# Antibody side chains against a 4Fe-4S Wbl-type protein

The target is a 4Fe-4S Wbl-type domain-containing protein from Actinomycetes.

Target sequence: MRAPAKNPCGTCPYRTDVPAGVWHPEEYAKLPPFDRDTASQPPGLFLCHQQDQRVCAGWAGCHDMEESLGVRVAALTGVAEDVIEAVLDYVSPVPLFASGEEAARHGMSGVEEPPDPARKAIDNLTRKRQARLQREQDSDSTH

Starting antibody, numbered sequentially along each chain: VH: QVQLQQSRAELARPGASVKMSCKASGYTFTNNDIQWVKQRPGQALEWIGYIDLDDGETKNNQKFKDKATLTADKSSSTAYMQLSSLTSDDSAVYYCARFYRGRAYWGQGTTLTVSS VL: DIVLTQSPAILSVTPGDSVSLSCRASQSVDLYFHWYQQRSHESPRLLITYVWYAPSGIPSRFSGNGSGTDFTLNINSVETEDFGMYFCQQSLNGISTFGGGTKLEIK

Predicted starting complex, target first:
């Protein structure tokens, strides 16, 4: 488990400057549940889609991490203390939406017809996903 | 444009099997699942399962695990559903459907009549 | 299995009325919740996906809200083309169930 990056990634839905519609609709649906009261939140850390095992900086910056069920569970399940402290202390250097609901509504507004910047981002993410899946298939032949 | 064209109506006897098709046109890169749904006359929709047209992966409603077999032909972008051991309860309209970036596309339905 | 219970089963209204249809899930489905319209002898039509998102081409008089287990479809100023069946659906973890439906009929 890796601490949040200094900046939210270029496709982070929590950034107010990221184009709408980069993510698939079901990924945007994962954001609003983290706005709930602590006991009703998902019990996990929200991870970056682009960086393996890294806590999402936009998520950490958008919410009060002292009220995060995911952070509390992570502390109890052996996530390194310096990672937990980095999440708790994270402050975004770029503007974020006020909530996961706002971020999701913005992202969803472009899902049917993504603007050109979002189309470019989608193409890049799709290419990276296909390369990852091909590597996983190739490694499955190690029997 | 994404469109789903289903095979023609079927008439079958109890105990037989039928195989119906759903041909997809249009391209999606991130969601190639074809959903199958049953609707008996005057009744609610029942989810049967889905199949991924790219890799053939399926997920089925447990209720239909011994009734419906989902297959696909990737080269023709066609999903198939085979219904086995037919009874009068299998008489229904069967829809295929696909979801793509916040839109849903439904086939026109295939009517199956099971009668002796 | 997640059971969806729709209410009322039948809703009789006059064109121009505003109405709300209810669907309750037996356990939380988060935001993996959708509404369909089905007119007589037609395929279902997606009205609302992920609780509140209306696909393009859906009239603005349709809206959805709710969370977790309790969901509502709102129709502001019902029009004659709105009469028919309405179904809710949940899709949590890739396993779907549908509600029993609400028939919207002219009074």
């Amino acid at each position: 488990m890796r601490a949040p990056a200094k900046n939210p990634c270029g496709t982070c839905p929590y950034r107010t400057d990221v184009p709408a519609g980069v993510w698939h609709p079901e990924e945007y649906a994962k954001l609003p549940p983290f706005d709930r009261d602590t006991a009703s939140q998902p019990p996990g850390l929200f991870l970056c889609h682009q960086q393996d095992q890294r806590v999402c900086a936009g998520w950490a910056g958008c919410h009060d991490m002292e009220e995060s069920l995911g952070v509390r569970v992570a502390a109890l399940t052996g996530v390194a203390e310096d990672v937990i402290e980095a999440v708790l202390d994270y402050v975004s250097p770029v503007p974020l939406f006020a909530s996961g609901e706002e971020a999701a509504r913005h992202g969803m507004s472009g899902v049917e017809e993504p603007p050109d910047p979002a189309r470019k981002a989608i193409d890049n993410l799709t290419r990276k996903r296909q390369a990852r899946l091909q590597r996983e298939q190739d490694s499955d032949s190690t029997h | 444009q994404v469109q789903l064209q289903q095979s023609r109506a079927e008439l079958a006897r109890p105990g037989a099997s039928v195989k119906m098709s759903c041909k997809a046109s249009g391209y999606t890169f991130t969601n190639n699942d074809i959903q199958w749904v049953k609707q008996r006359p005057g009744q609610a929709l029942e989810w049967i399962g889905y199949i991924d047209l790219d890799d053939g992966e399926t997920k089925n409603n447990q209720k239909f695990k011994d009734k419906a077999t989902l297959t696909a032909d990737k080269s023709s972008s066609t999903a198939y559903m085979q219904l086995s051991s037919l009874t009068s309860d299998d008489s229904a309209v069967y829809y295929c459907a696909r979801f793509y970036r916040g839109r849903a596309y439904w086939g026109q339905g295939t009517t199956l009549t099971v009668s002796s | 299995d997640i059971v969806l219970t729709q209410s009322p089963a039948i809703l009789s209204v006059t064109p121009g009325d505003s109405v709300s249809l209810s669907c309750r899930a037996s356990q939380s489905v988060d935001l993996y919740f959708h509404w369909y319209q089905q007119r007589s002898h037609e395929s279902p039509r997606l009205l609302i996906t992920y609780v509140w998102y209306a696909p393009s081409g859906i009239p603005s008089r349709f809206s959805g809200n709710g969370s977790g287990t309790d969901f509502t479809l709102n129709i502001n100023s019902v029009e004659t083309e709105d009469f028919g069946m309405y179904f809710c659906q949940q899709s949590l973890n890739g396993i779907s169930t549908f509600g029993g439906g609400t028939k919207l009929e002219i009074k």

All structures and binding effects here are computed, and however believable, none has been measured.

## The VL and VH loops

Round 1. What do VL p.Leu31Phe and p.Tyr32Glu do together? Leu31 rests on target Ala29 and Pro32, while Tyr32 contacts target Ala29 and hydrogen-bonds to Glu26's backbone.

Result: Predicted affinity is far lower than at the start, with no reliable placement of the antibody. Target Glu26 may repel the new glutamate, but neither swap is tested alone.

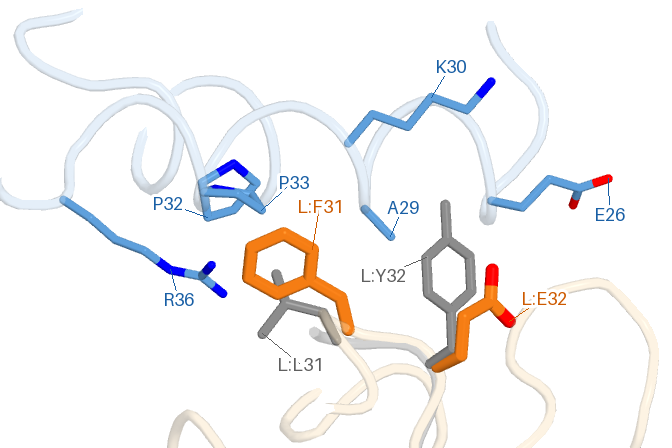
VL p.Leu31Phe and p.Tyr32Glu, overlaid on the earlier pose near target Glu26 and Pro32, with old side chains gray, new ones orange and target residues blue. Only one of the repeated predictions is pictured each time, with dashes for its possible hydrogen bonds; the text counts only contacts that most of the models share.

Round 2. How does VH p.Thr30Gln fare? Thr30 only grazes target His24, Thr126 and Arg129.

Result: It is predicted to stabilize the complex and is kept. Gln30 lies against target His24 and hydrogen-bonds to its backbone, probably thanks to its longer reach. VH Phe29 also gains contacts with target Trp23, Ile122 and Leu125.

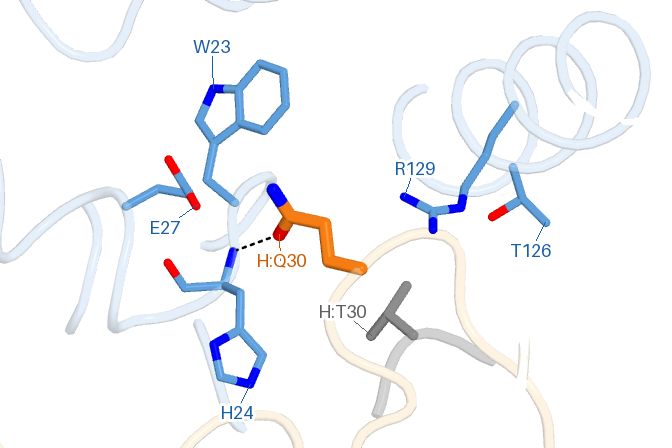
VH p.Thr30Gln beside target His24, Thr126 and Arg129.

Round 3. What follows from VL p.Trp52Val? Trp52 lies against target Arg105 and Met108.

Result: The calculation strongly disfavors it. Valine, apparently too short, makes no lasting contact, and hydrogen bonds to target His24 and Glu26 disappear elsewhere.

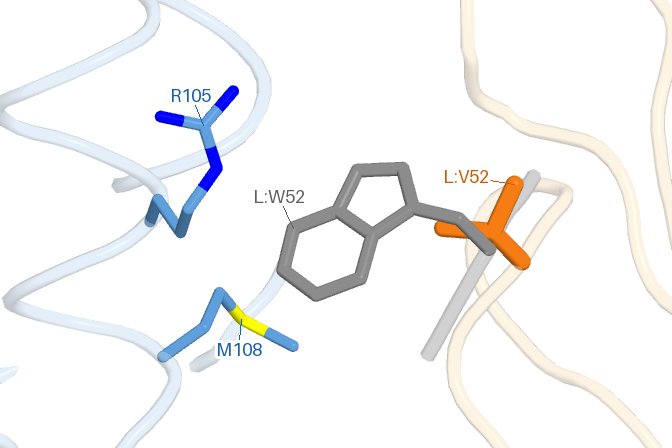
VL p.Trp52Val beside target Arg105 and Met108.

Round 4. What about VH p.Gly102Phe? Gly102 just brushes target Pro25 and Val111.

Result: This is a much poorer predicted binder than the best design so far, with no dependable pose. The ring may not fit, or the loop may need glycine's flexibility.

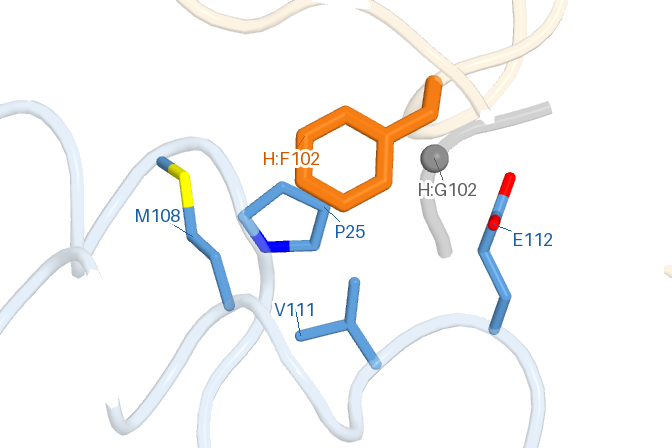
VH p.Gly102Phe near target Pro25, Met108, Val111 and Glu112.

## CDR-L1 and CDR-H1

Round 5. What does VL p.Leu31Trp do? In the best design so far, Leu31 touches target Pro32.

Result: Predicted affinity is higher, and the swap stays. Trp31 covers target Ala29, Pro32, Glu101 and Ala104. Its broad ring spans two helices, probably burying more surface.

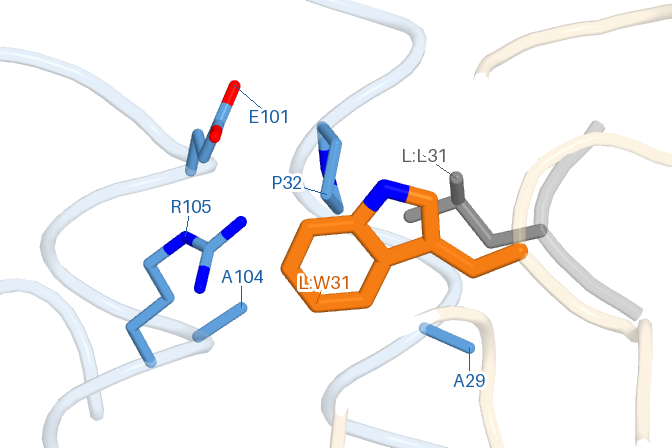
VL p.Leu31Trp among target Ala29, Pro32, Glu101 and Ala104.

Round 6. How does VL p.Trp31Val compare? It replaces the ring lying across those helices.

Result: The swap is predicted to be harmful. Valine reaches only target Ala29, the pose moves, and VL Asp30 loses its salt bridge to target Arg36. Hydrophobicity without reach seems insufficient.

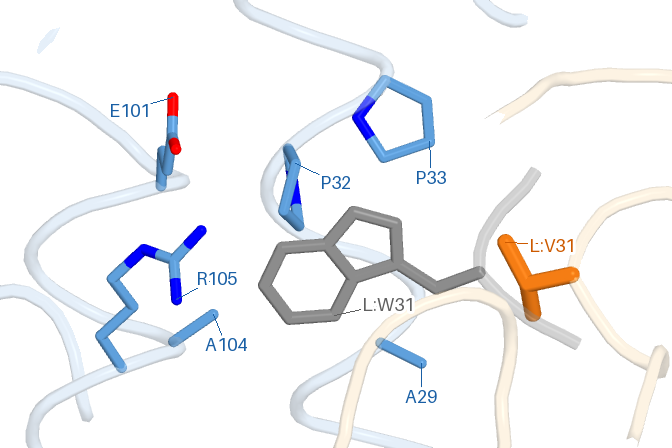
VL p.Trp31Val among target Ala29, Pro32, Glu101 and Ala104.

Round 7. What happens with VH p.Phe29Ser and p.Asn31Tyr? At this stage, neither old residue holds a consistent target contact.

Result: The calculation favors the pair, and both carry forward. Ser29 touches target Gln130 and makes a backbone hydrogen bond with Arg129, while Tyr31 lies against target His24 and Glu26. VH Gln30, Tyr100 and Arg101 also gain contacts with His24. A snugger fit there may explain the gain, though neither swap can take sole credit.

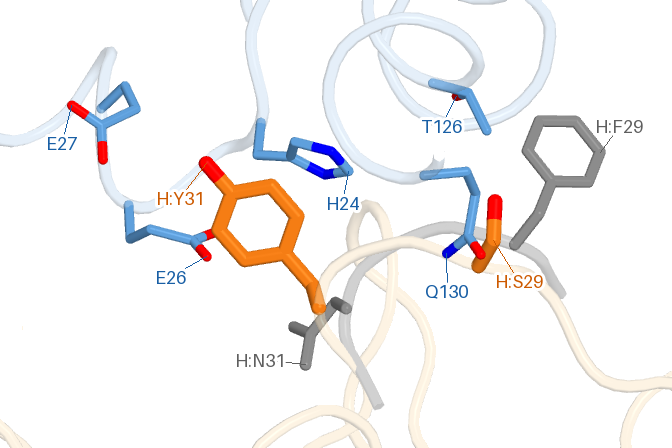
VH p.Phe29Ser and p.Asn31Tyr near target His24, Glu26 and Gln130, with the old binder overlaid on the new pose.

## CDR-H3 and the target's Glu112 loop

Round 8. What is the effect of VH p.Arg103Phe? Arg103 rests against target Glu112 and forms a salt bridge with it.

Result: The swap is predicted to destabilize the complex severely, and no credible pose emerges. Phenylalanine cannot pair with the charge, and its rigid ring may fit badly.

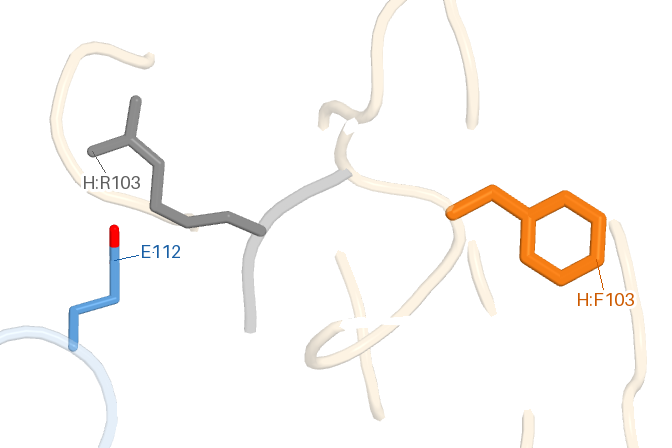
VH p.Arg103Phe beside target Glu112, overlaid on the earlier pose.

Round 9. How do VH p.Arg101Ile and VL p.Ser56Tyr fare? Arg101 contacts target His24 and hydrogen-bonds to the backbone of Gly21 and Val111. Ser56 hydrogen-bonds to target Glu112.

Result: Predicted affinity is much lower, and the antibody's position is uncertain. Isoleucine's side chain cannot hydrogen-bond and tyrosine may crowd Glu112, so either could be responsible.

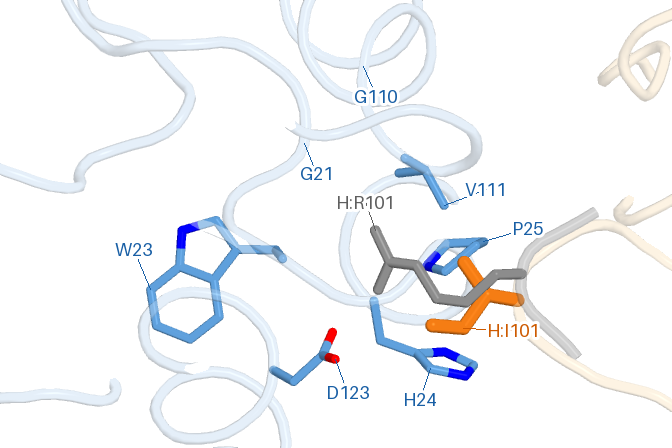
VH p.Arg101Ile near target Gly21, His24 and Val111.

Round 10. What do VH p.Asp52Glu and VL p.Ser56Asp bring? Asp52 forms a salt bridge with target Arg129, and Ser56 hydrogen-bonds to target Glu112.

Result: The pair is disfavored by the calculation. Glu52 loses the bridge despite keeping its charge. Asp56 retains a backbone hydrogen bond but brings negative charge close to target Glu112 and Glu113. Both lost attraction and new repulsion could contribute.

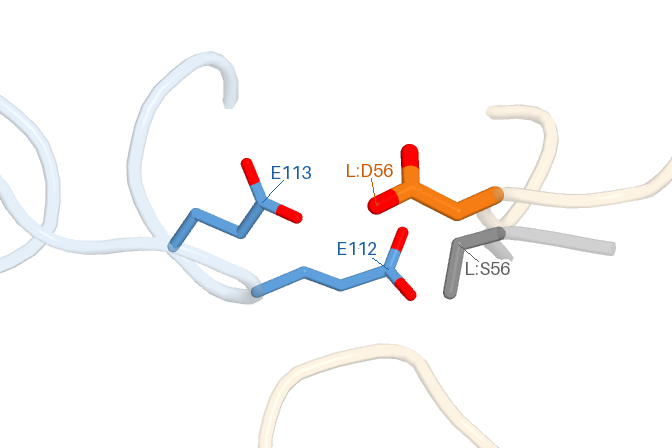
VL p.Ser56Asp beside target Glu112 and Glu113.

Round 11. What about VH p.Arg103Val? It again replaces the arginine paired with target Glu112.

Result: This is a poorer predicted binder than the best design so far. Valine still touches Glu112 but forms no salt bridge, suggesting that the charge matters beyond simple contact.

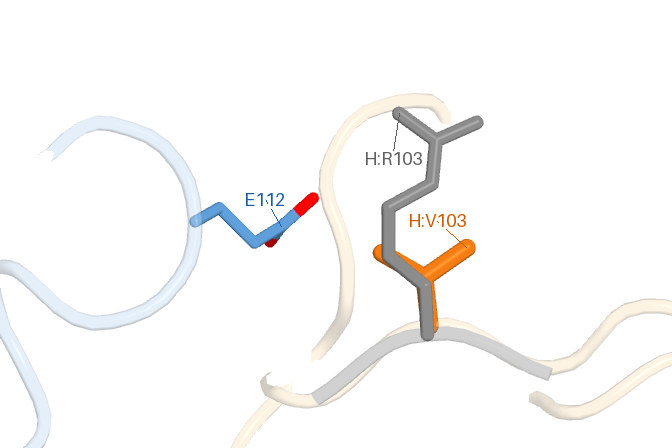
VH p.Arg103Val beside target Glu112.

Round 12. How does VH p.Gly102Ser fare? Gly102 now only skims target Pro25.

Result: The swap is predicted to destabilize the complex. Serine makes marginal contacts, while VH Gln30 loses its hydrogen bond to target His24 and VH Tyr100 loses touch with it. Even a small side chain may disturb this loop.

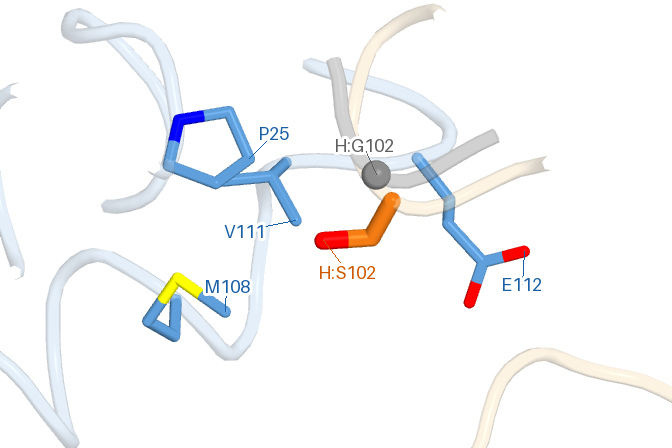
VH p.Gly102Ser near target Pro25, Met108, Val111 and Glu112.

## The target's Glu26 helix and flanking loops

Round 13. What follows from VL p.Trp31Phe and p.Tyr32Trp? Trp31 spans target Ala29, Pro32, Glu101 and Ala104, and Tyr32 hydrogen-bonds to target Glu26's backbone.

Result: The pair is predicted to be very harmful, leaving no trustworthy pose. Both positions stay aromatic, so ring shape or the lost hydroxyl may matter. The swaps cannot be judged separately.

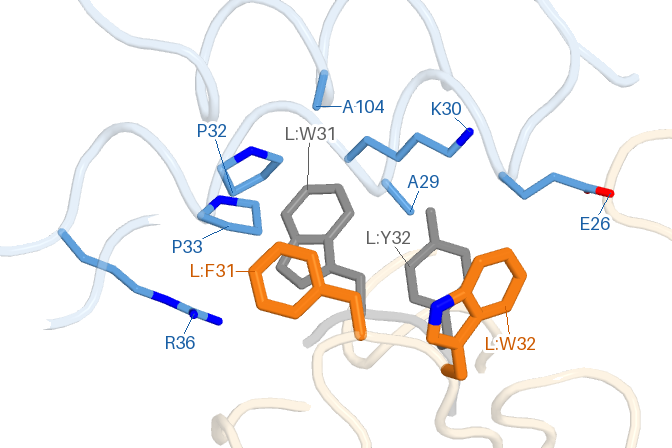
VL p.Trp31Phe and p.Tyr32Trp near target Glu26, Ala29, Pro32 and Ala104.

Round 14. What do VH p.Tyr31Phe and VL p.Asp30Tyr do? Tyr31 lies against target His24 and Glu26. Asp30 touches target Pro33 and pairs with Arg36.

Result: Predicted affinity is lower. Phe31 only grazes its neighbors, and Tyr30 contacts Pro33 and Arg36 without a salt bridge. VH Gln30's hydrogen bond to target His24 also goes. Losses at either site could explain the drop.

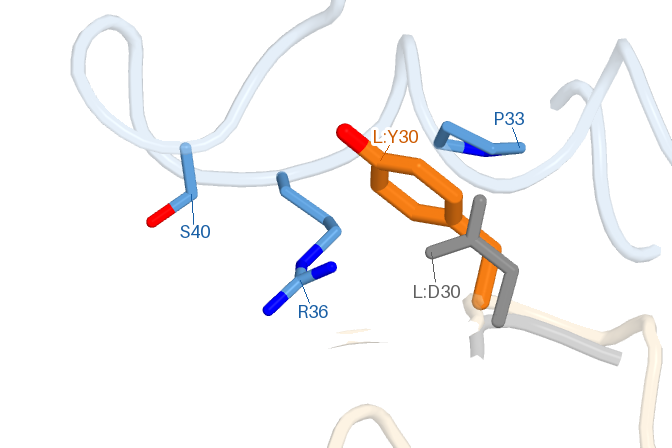
VL p.Asp30Tyr beside target Pro33 and Arg36.

Round 15. What happens with VH p.Arg101Ser and p.Arg103Leu? Arg101 hydrogen-bonds to the backbone of target Gly21 and Val111, while Arg103 pairs with target Glu112.

Result: The calculation heavily disfavors the pair. Ser101 touches target Pro25, and Leu103 finds no stable partner. New contacts elsewhere with target Glu26 and Val111 apparently cannot replace the arginines' interactions.

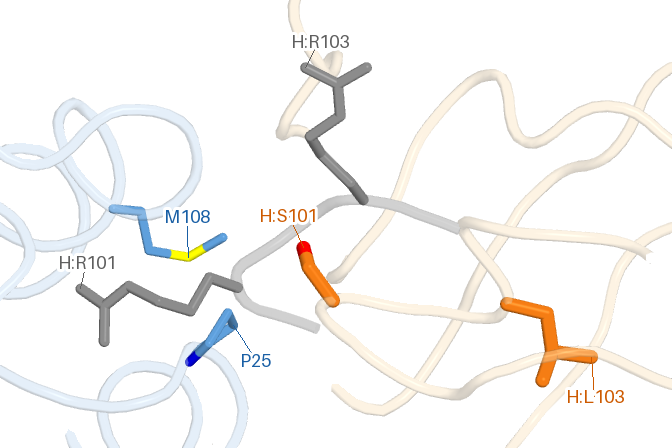
VH p.Arg101Ser and p.Arg103Leu near target Pro25 and Met108, with the old binder overlaid on the new pose.

Round 16. How do VH p.Arg101Ser and VL p.Tyr50Met compare with the best design so far? Arg101 links target Gly21, His24 and Val111, and Tyr50 contacts target Pro25, Glu26, Ala29 and Met108.

Result: This variant is a poorer predicted binder. Met50 keeps the same partners, whereas Ser101 loses the hydrogen bonds. The missing arginine is the likelier cause, though the swap is not isolated.

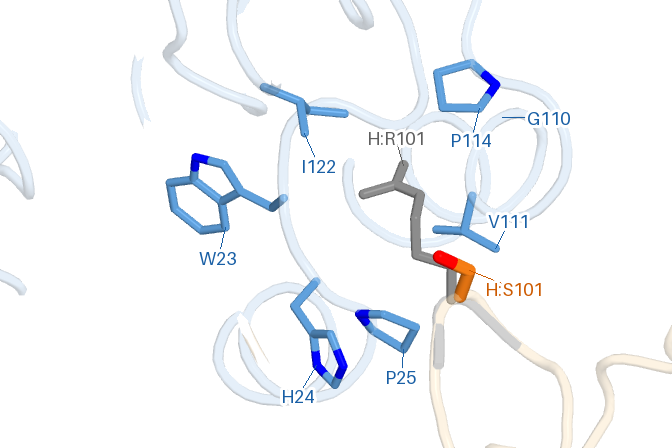
VH p.Arg101Ser near target His24 and Val111.

## The whole interface

The overall best comes from round 7 and carries VH p.Phe29Ser, p.Thr30Gln and p.Asn31Tyr with VL p.Leu31Trp. Its predicted affinity is far higher than the starting design's, and its interface is modelled with confidence.

Final sequence: VH: QVQLQQSRAELARPGASVKMSCKASGYTSQYNDIQWVKQRPGQALEWIGYIDLDDGETKNNQKFKDKATLTADKSSSTAYMQLSSLTSDDSAVYYCARFYRGRAYWGQGTTLTVSS VL: DIVLTQSPAILSVTPGDSVSLSCRASQSVDWYFHWYQQRSHESPRLLITYVWYAPSGIPSRFSGNGSGTDFTLNINSVETEDFGMYFCQQSLNGISTFGGGTKLEIK

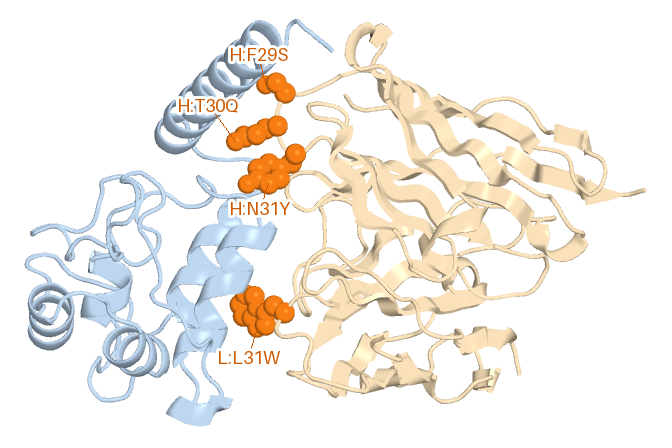
The final complex, with the target pale blue, the binder pale orange and side chains that differ from the start as orange spheres.

The predictions favor broad rings on the target's helices: tryptophan at VL 31 across Pro32 and Ala104, and at VL 52 against Arg105 and Met108. Around target His24, they favor a long polar glutamine at VH 30, with glycine kept at VH 102. A salt bridge from VH Arg103 to target Glu112 is also preferred.

Evidence from paired swaps is less direct. It supports VH Ser29 with Tyr31, VH Arg101 for hydrogen bonds to the target's backbone, and VL Tyr32 at target Glu26. It also supports VL Ser56 at target Glu112, and aspartates at VL 30 and VH 52 facing target Arg36 and Arg129.

The calculations argue against shrinking either tryptophan, adding a side chain at VH 102 or removing the CDR-H3 arginines, and more tentatively against placing acidic residues beside target Glu26 or Glu112.